The target was phosphoribosylglycinamide formyltransferase from the Terrabacteria group.

Target sequence: MTPEETAVLDRLRAVCLALPEVEERESHGEPTWFIRGKRTLAMFSSHHHGKRLGFWCPAPEGVQELRMEQDPDVFYRPPYVGVHGWLGVNLDAGPDWEDVEEIVRDAYLKVAPKTLAARLA

Starting antibody Fv, each chain numbered sequentially: VH: QVQLQQSGPRLVRPSQTLSLTCAISGDSVTKSGVAWSWIRQSPSRGLEWLGRTRYNREWKNEYAVSVKSRITVNPDTSRNQFTLQLNSVTPEDTALYYCARQRGWSVSYRFAYWGQGTLVTVSS VL: QSALTQPASVSGSPGQSITISCTGTSSDVVSPDLVTWYQQHPDKAPKVLLYYVDYRPSGVSSRFSGSKSGNTASLTISGLQAEDQADYHCSSPGRGGRIVFGGGTKLTVL

In silico complex, binder last:
Amino acid sequence: MTPEETAVLDRLRAVCLALPEVEERESHGEPTWFIRGKRTLAMFSSHHHGKRLGFWCPAPEGVQELRMEQDPDVFYRPPYVGVHGWLGVNLDAGPDWEDVEEIVRDAYLKVAPKTLAARLA
Amino acid sequence: QVQLQQSGPRLVRPSQTLSLTCAISGDSVTKSGVAWSWIRQSPSRGLEWLGRTRYNREWKNEYAVSVKSRITVNPDTSRNQFTLQLNSVTPEDTALYYCARQRGWSVSYRFAYWGQGTLVTVSS
Amino acid sequence: QSALTQPASVSGSPGQSITISCTGTSSDVVSPDLVTWYQQHPDKAPKVLLYYVDYRPSGVSSRFSGSKSGNTASLTISGLQAEDQADYHCSSPGRGGRIVFGGGTKLTVL
Repeated sequence: MTPEETAVLDRLRAVCLALPEVEERESHGEPTWFIRGKRTLAMFSSHHHGKRLGFWCPAPEGVQELRMEQDPDVFYRPPYVGVHGWLGVNLDAGPDWEDVEEIVRDAYLKVAPKTLAARLA
Repeated sequence: QVQLQQSGPRLVRPSQTLSLTCAISGDSVTKSGVAWSWIRQSPSRGLEWLGRTRYNREWKNEYAVSVKSRITVNPDTSRNQFTLQLNSVTPEDTALYYCARQRGWSVSYRFAYWGQGTLVTVSS
Repeated sequence: QSALTQPASVSGSPGQSITISCTGTSSDVVSPDLVTWYQQHPDKAPKVLLYYVDYRPSGVSSRFSGSKSGNTASLTISGLQAEDQADYHCSSPGRGGRIVFGGGTKLTVL
């Protein structure tokens, strides 16, 4: 992994781990973040095997299509989970990290138990 | 802290072009992940989003269907500002005009930063 | 005419709860989950109250809460106070990344 790829991973890791009861473990060969060890918040996507550098995350109904229409350089339909409405985020496109934090927060609010989500208020 | 300062004429004659400027401080018009919008408000139509410009490796513009044929929103990177041009105005374009910053990826498209507003009257 | 329908006005007495609705009426509105609520006092720009159904930004009172049902997002103000007298607007993303506002609701505190 290049220094640039490592810096991206470290920054995404910090964003995910700042949220309540989020933990990291490897899943399908990539760093992956889970809420209470069960609900997937985000999965890192490396350049390995032609993947885009960034992450995949759950998204509310309709958001995948909306985001791809808004900015197809940044947002895409990831393989495997994309049919379930997950959103791919291309971090090589250089999005603002404040927006990455919001995307991850939106994913958290989508999948977290309501009692946990209330702690973000 | 991000602040938006509007300027431009308050009276425009029918058939002319309405031009407004929004100067940005505490942020850059080229900031990735945000968009710079114009919104107007009138008693008959309420709040109405008009359009935006945003930068992500290139400039992209989106406009409301109702004004798409007459509107242009332009960035000015040297002065750190953006402008509204609305051509061929009629009295129905009389409104309070706001510039606003939106977050570019936020699904809510919310506007947390607004200019002070400019009441523009279109009349002979 | 807006793809988001709000009542033109609502009223209530101090201490009461009131609810303002925002209903999507066309395929141009993506989801009630994505509705943002704004409060606007006279001569002031709108201020974000709620987004993502019930998320309150820092500094917004817990008296403001949100809910959804079907194609309708709702804003509830509990413990109504005189300073809540204002205009309330909802907005949602529309097709093509456009933004749609409701017609607005004037709240009168009696």

All structures and effects on binding described here were computed, not measured.

## Trial 1

VH Arg57→Gly/Trp105→Phe came out behind the starting design, the first reference, in the prediction. VH Arg57 had formed a salt bridge with target Asp73, while VH Trp105 lay against target Asp71, Phe75 and Asp99 and hydrogen-bonded to Asp99. The variant could not be placed reliably, so losing the charge or the indole donor was only a possible explanation.

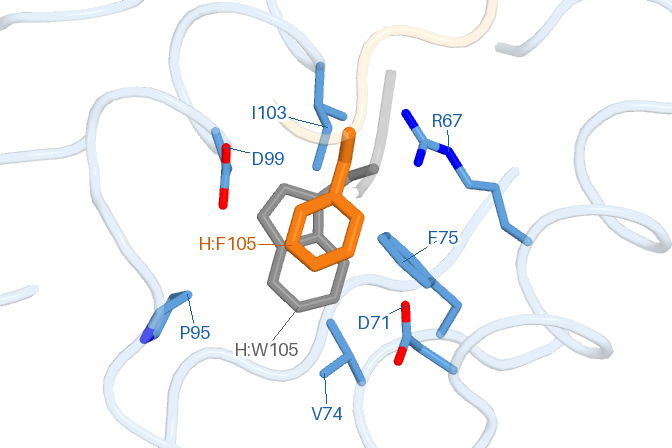
VH Trp105→Phe near target Asp71, Phe75 and Asp99, with the old side chain gray, the new one orange and the target residues blue. Throughout, dashed lines are the polar contacts of just the one model drawn; some don't hold up in repeat predictions, and the text doesn't count them.

## Trial 2

VH Trp105→Lys/VL Tyr52→Asp was predicted to diminish binding. Two aromatic residues became charged, including VL Tyr52, which had rested on target Asp106 and Leu109. Lost ring packing plausibly mattered, but again no dependable structure emerged.

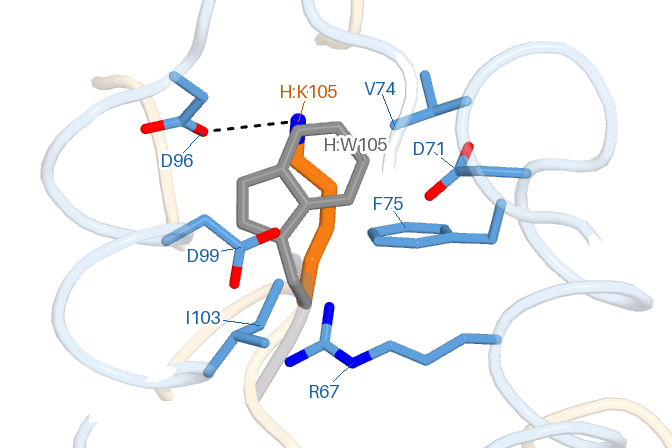
VH Trp105→Lys among target Arg67, Asp71, Phe75 and Asp99.

## Trial 3

VH Gly104→Ile/VL Gly97→Asn came out far ahead in the prediction and became the reference. Both glycines had only grazed the target. Now the VH Ile104 backbone hydrogen-bonded to target Gln70, VL Asn97 lay against target Glu69 and Gln70, and VH Val107 traded target Val63 for Pro60 and Asp106. A closer fit along the helix seemed likely, though neither substitution was tested alone.

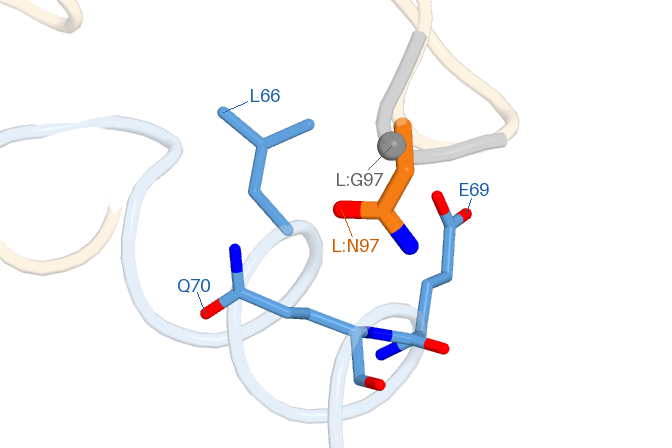
VL Gly97→Asn beside target Leu66, Glu69 and Gln70.

## Trial 4

VH Ser32→Thr/VL Tyr55→Phe was predicted to boost binding greatly and was carried forward. VH Thr32 kept serine's hydrogen bond to target Asp99 and added one to Asp96. VL Tyr55 had touched target Leu109 and Ala117, whereas phenylalanine reached Arg105, Leu109, Leu120 and Ala121. Without its hydroxyl, the ring may have better suited this largely nonpolar patch, but either substitution could have driven the gain.

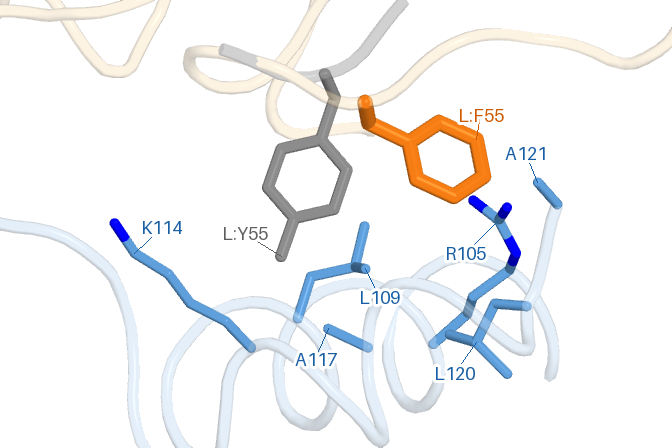
VL Tyr55→Phe with target Arg105, Leu109, Ala117, Leu120 and Ala121.

## Trial 5

With VH Asn56→Phe/Ile104→Gly, the design fell far behind the reference in the prediction. VH Asn56 had hydrogen-bonded to the backbone of target Ala93; phenylalanine instead leaned on target Val74, Gly94 and Pro95. VH Gly104 lost the bond to target Gln70. The new packing apparently did not compensate for those hydrogen bonds.

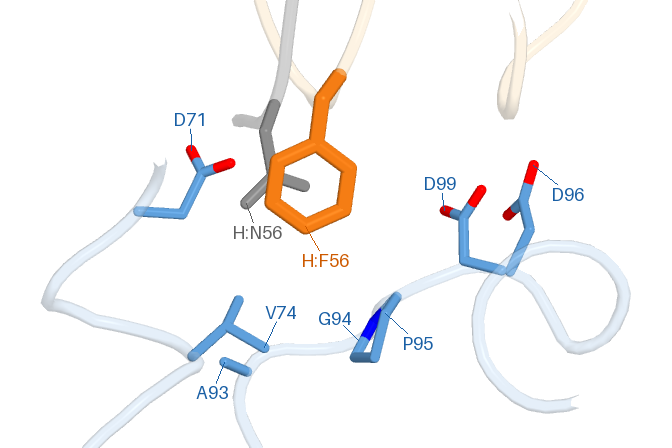
VH Asn56→Phe near target Val74, Ala93, Gly94 and Pro95.

## Trial 6

VH Asn56→Gln/VL Asn97→Ile sharply diminished predicted binding. Glutamine retained an amide but, one methylene longer, missed the target Ala93 backbone. VL Ile97 broadened the contact with target Gln70 to include Leu66 and Glu69. Elsewhere, hydrogen bonds from VH Thr32 to target Asp99 and VH Trp105 to target Asp71 disappeared, suggesting a disturbed polar network.

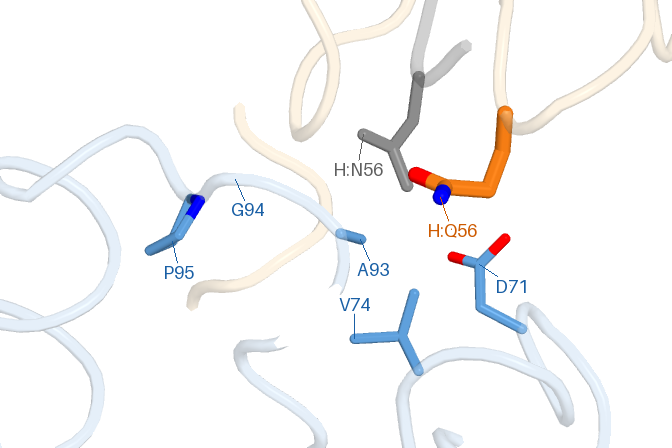
VH Asn56→Gln beside target Asp71, Val74 and Ala93.

## Trial 7

For VH Asn56→Gly/VL Arg56→Gln, the prediction was much weaker binding. Glycine gave up the bond to target Ala93, while the VL substitution removed only a marginal contact with target Ala121. The Fv shifted, and VH Lys31, Thr32 and Arg54 lost polar contacts. Together, the three replacements suggested that VH Asn56 helped position the binder, although each had a companion substitution.

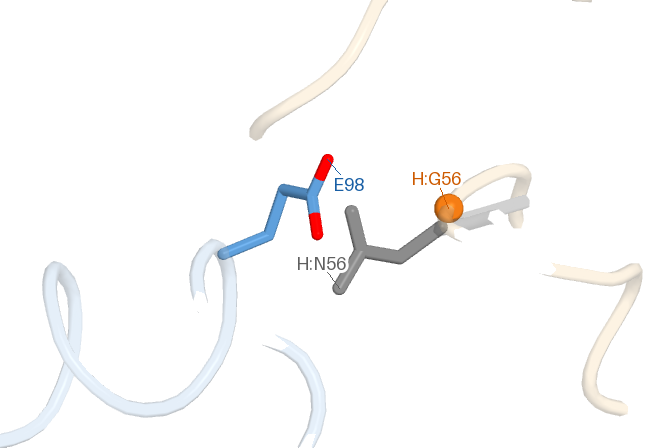
VH Asn56→Gly near target Glu98, with the old binder laid onto the new pose.

## Trial 8

VH Arg57→Lys/VL Gly94→Met came out ahead in the prediction, making it the new reference. Direct contacts did not explain this: VH Lys57 rested on target Ala93 as arginine had, and VL Met94, like glycine, scarcely reached target Leu66. Neighboring VL Arg95 gained a salt bridge with target Glu65, so the benefit may have been indirect.

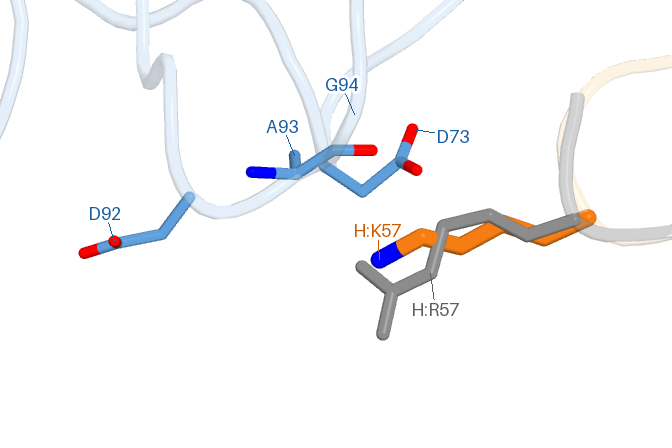
VH Arg57→Lys with target Asp73, Asp92 and Ala93.

## Trial 9

VH Arg54→Lys/VL Arg95→His was predicted to diminish binding greatly. VH Lys54 kept the hydrogen bond to the target Gln70 backbone but lost the salt bridge with Asp71. VL His95 exchanged the bridge with target Glu65 for packing against Leu66 and Glu69 and a hydrogen bond to Glu69. Arginine's broad, charged guanidinium probably served one or both acidic sites better.

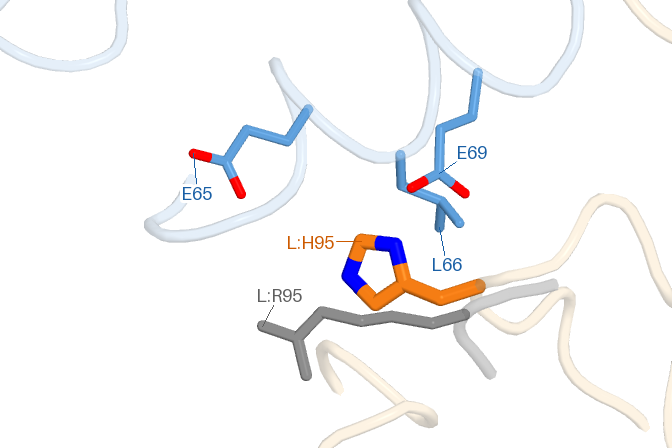
VL Arg95→His beside target Glu65, Leu66 and Glu69.

## Trial 10

VL Tyr51→Glu/Pro93→Trp finished far behind in the prediction. At framework position 51, a salt bridge replaced the hydrogen bond to target Arg105, and VL Trp93 added target Gln70 to proline's contact with Leu66. However, VL Gly96 lost its backbone bond to target Glu69, and VH Ile104 and VL Val30 lost packing. The bulky indole may have displaced its neighbors, though glutamate could also have contributed.

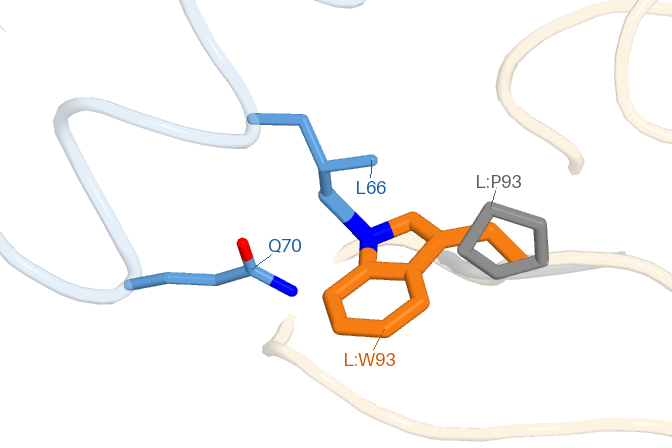
VL Pro93→Trp near target Leu66 and Gln70.

## Trial 11

VH Ser106→Trp/Val107→Lys brought a large drop in predicted binding. Backbone hydrogen bonds had joined VH Ser106 to target Arg67 and VH Val107 to target Asp106. Both vanished, along with valine's packing against target Pro60. Tryptophan settled on target Glu102 and Asp106, while lysine made almost no contact. This stretch of CDR-H3 seemed to have little room for larger residues.

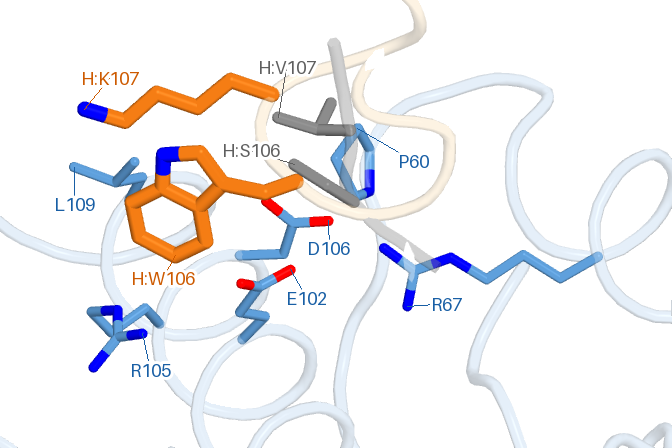
VH Ser106→Trp/Val107→Lys among target Pro60, Arg67, Glu102 and Asp106.

## Trial 12

VH Arg103→Thr/Arg110→Ser left predicted binding about level, and the reference stood. The arginines had formed salt bridges with target Glu98 and Glu102, respectively, and neither replacement held a lasting contact. Relief of repulsion between VH Arg110 and target Arg105 may have offset the loss, or the bridges may have contributed little.

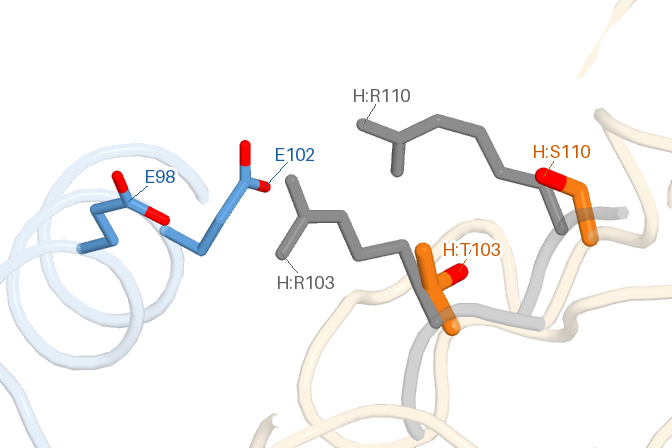
VH Arg103→Thr/Arg110→Ser with target Glu98 and Glu102.

## Trial 13

VL Tyr51→Ser/Pro93→Gly roughly tied with the reference in the prediction and was not kept. Their contacts with target Arg105 and Leu66 disappeared, while others formed, including a hydrogen bond from VL Tyr52 to the target Asp106 backbone. Neither original side chain appeared essential, consistent with crowding in trial 10.

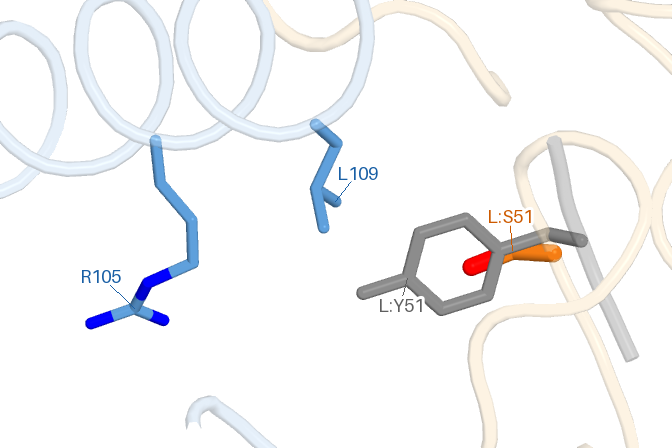
VL Tyr51→Ser near target Arg105 and Leu109.

## Trial 14

VL Tyr51→Phe/Tyr52→His came out behind in the prediction. VL Phe51 lost the hydrogen bond to target Arg105. VL Tyr52 had covered target Pro60, Leu109 and Lys110, but histidine reached only Leu109. Since losing the Arg105 bond was tolerated in trial 13, the smaller ring at VL position 52 was the likelier cause.

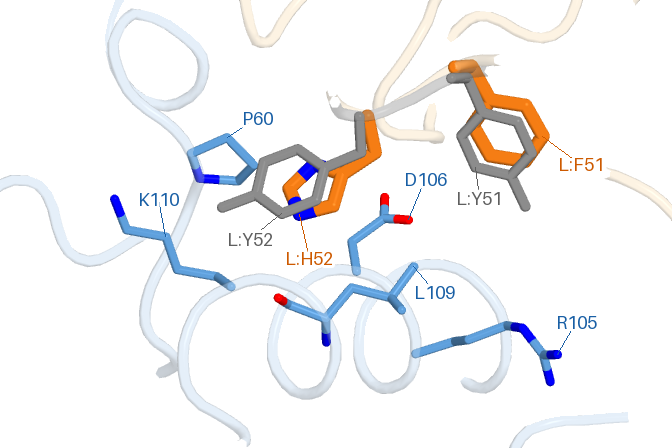
VL Tyr51→Phe/Tyr52→His beside target Pro60, Arg105, Leu109 and Lys110.

## Final design

The trial 8 design ranked best, far ahead of the start in the prediction. It carried VH Ser32→Thr/Arg57→Lys/Gly104→Ile and VL Tyr55→Phe/Gly94→Met/Gly97→Asn.

Final sequence: VH: QVQLQQSGPRLVRPSQTLSLTCAISGDSVTKTGVAWSWIRQSPSRGLEWLGRTRYNKEWKNEYAVSVKSRITVNPDTSRNQFTLQLNSVTPEDTALYYCARQRIWSVSYRFAYWGQGTLVTVSS VL: QSALTQPASVSGSPGQSITISCTGTSSDVVSPDLVTWYQQHPDKAPKVLLYYVDFRPSGVSSRFSGSKSGNTASLTISGLQAEDQADYHCSSPMRGNRIVFGGGTKLTVL

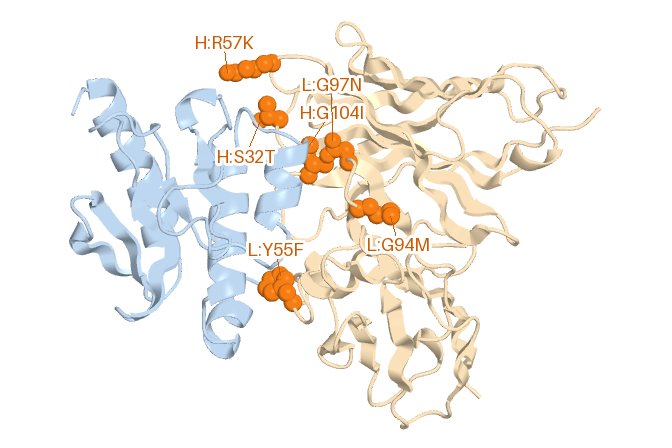
The whole final complex, with the target pale blue, the binder pale orange and side chains that differ from the start as orange spheres.

## What the predictions favored

Because substitutions came in pairs, preferences at single positions remained inferences. Against the target's acidic surface, the predictions favored well-placed donors and charges: VH Thr32 at target Asp99, VH Arg54 at target Asp71, VL Arg95 at target Glu65, and the short amide of VH Asn56, which bonded to target Asp73 in the final model.

They also favored aromatic packing, with VH Trp105 against target Val74, Phe75 and Pro95, and VL Tyr52 and Phe55 around target Leu109. VH Ile104 and VL Asn97 engaged target Gln70, while compact VH Ser106 and Val107 supplied backbone hydrogen bonds.

VH positions 103 and 110 and VL positions 51 and 93 tolerated small residues. The predictions argued against replacing VH Asn56 or Trp105, shrinking VL Tyr52, or adding bulk at VH positions 106 and 107 or VL position 93, where extra packing came with lost backbone hydrogen bonds.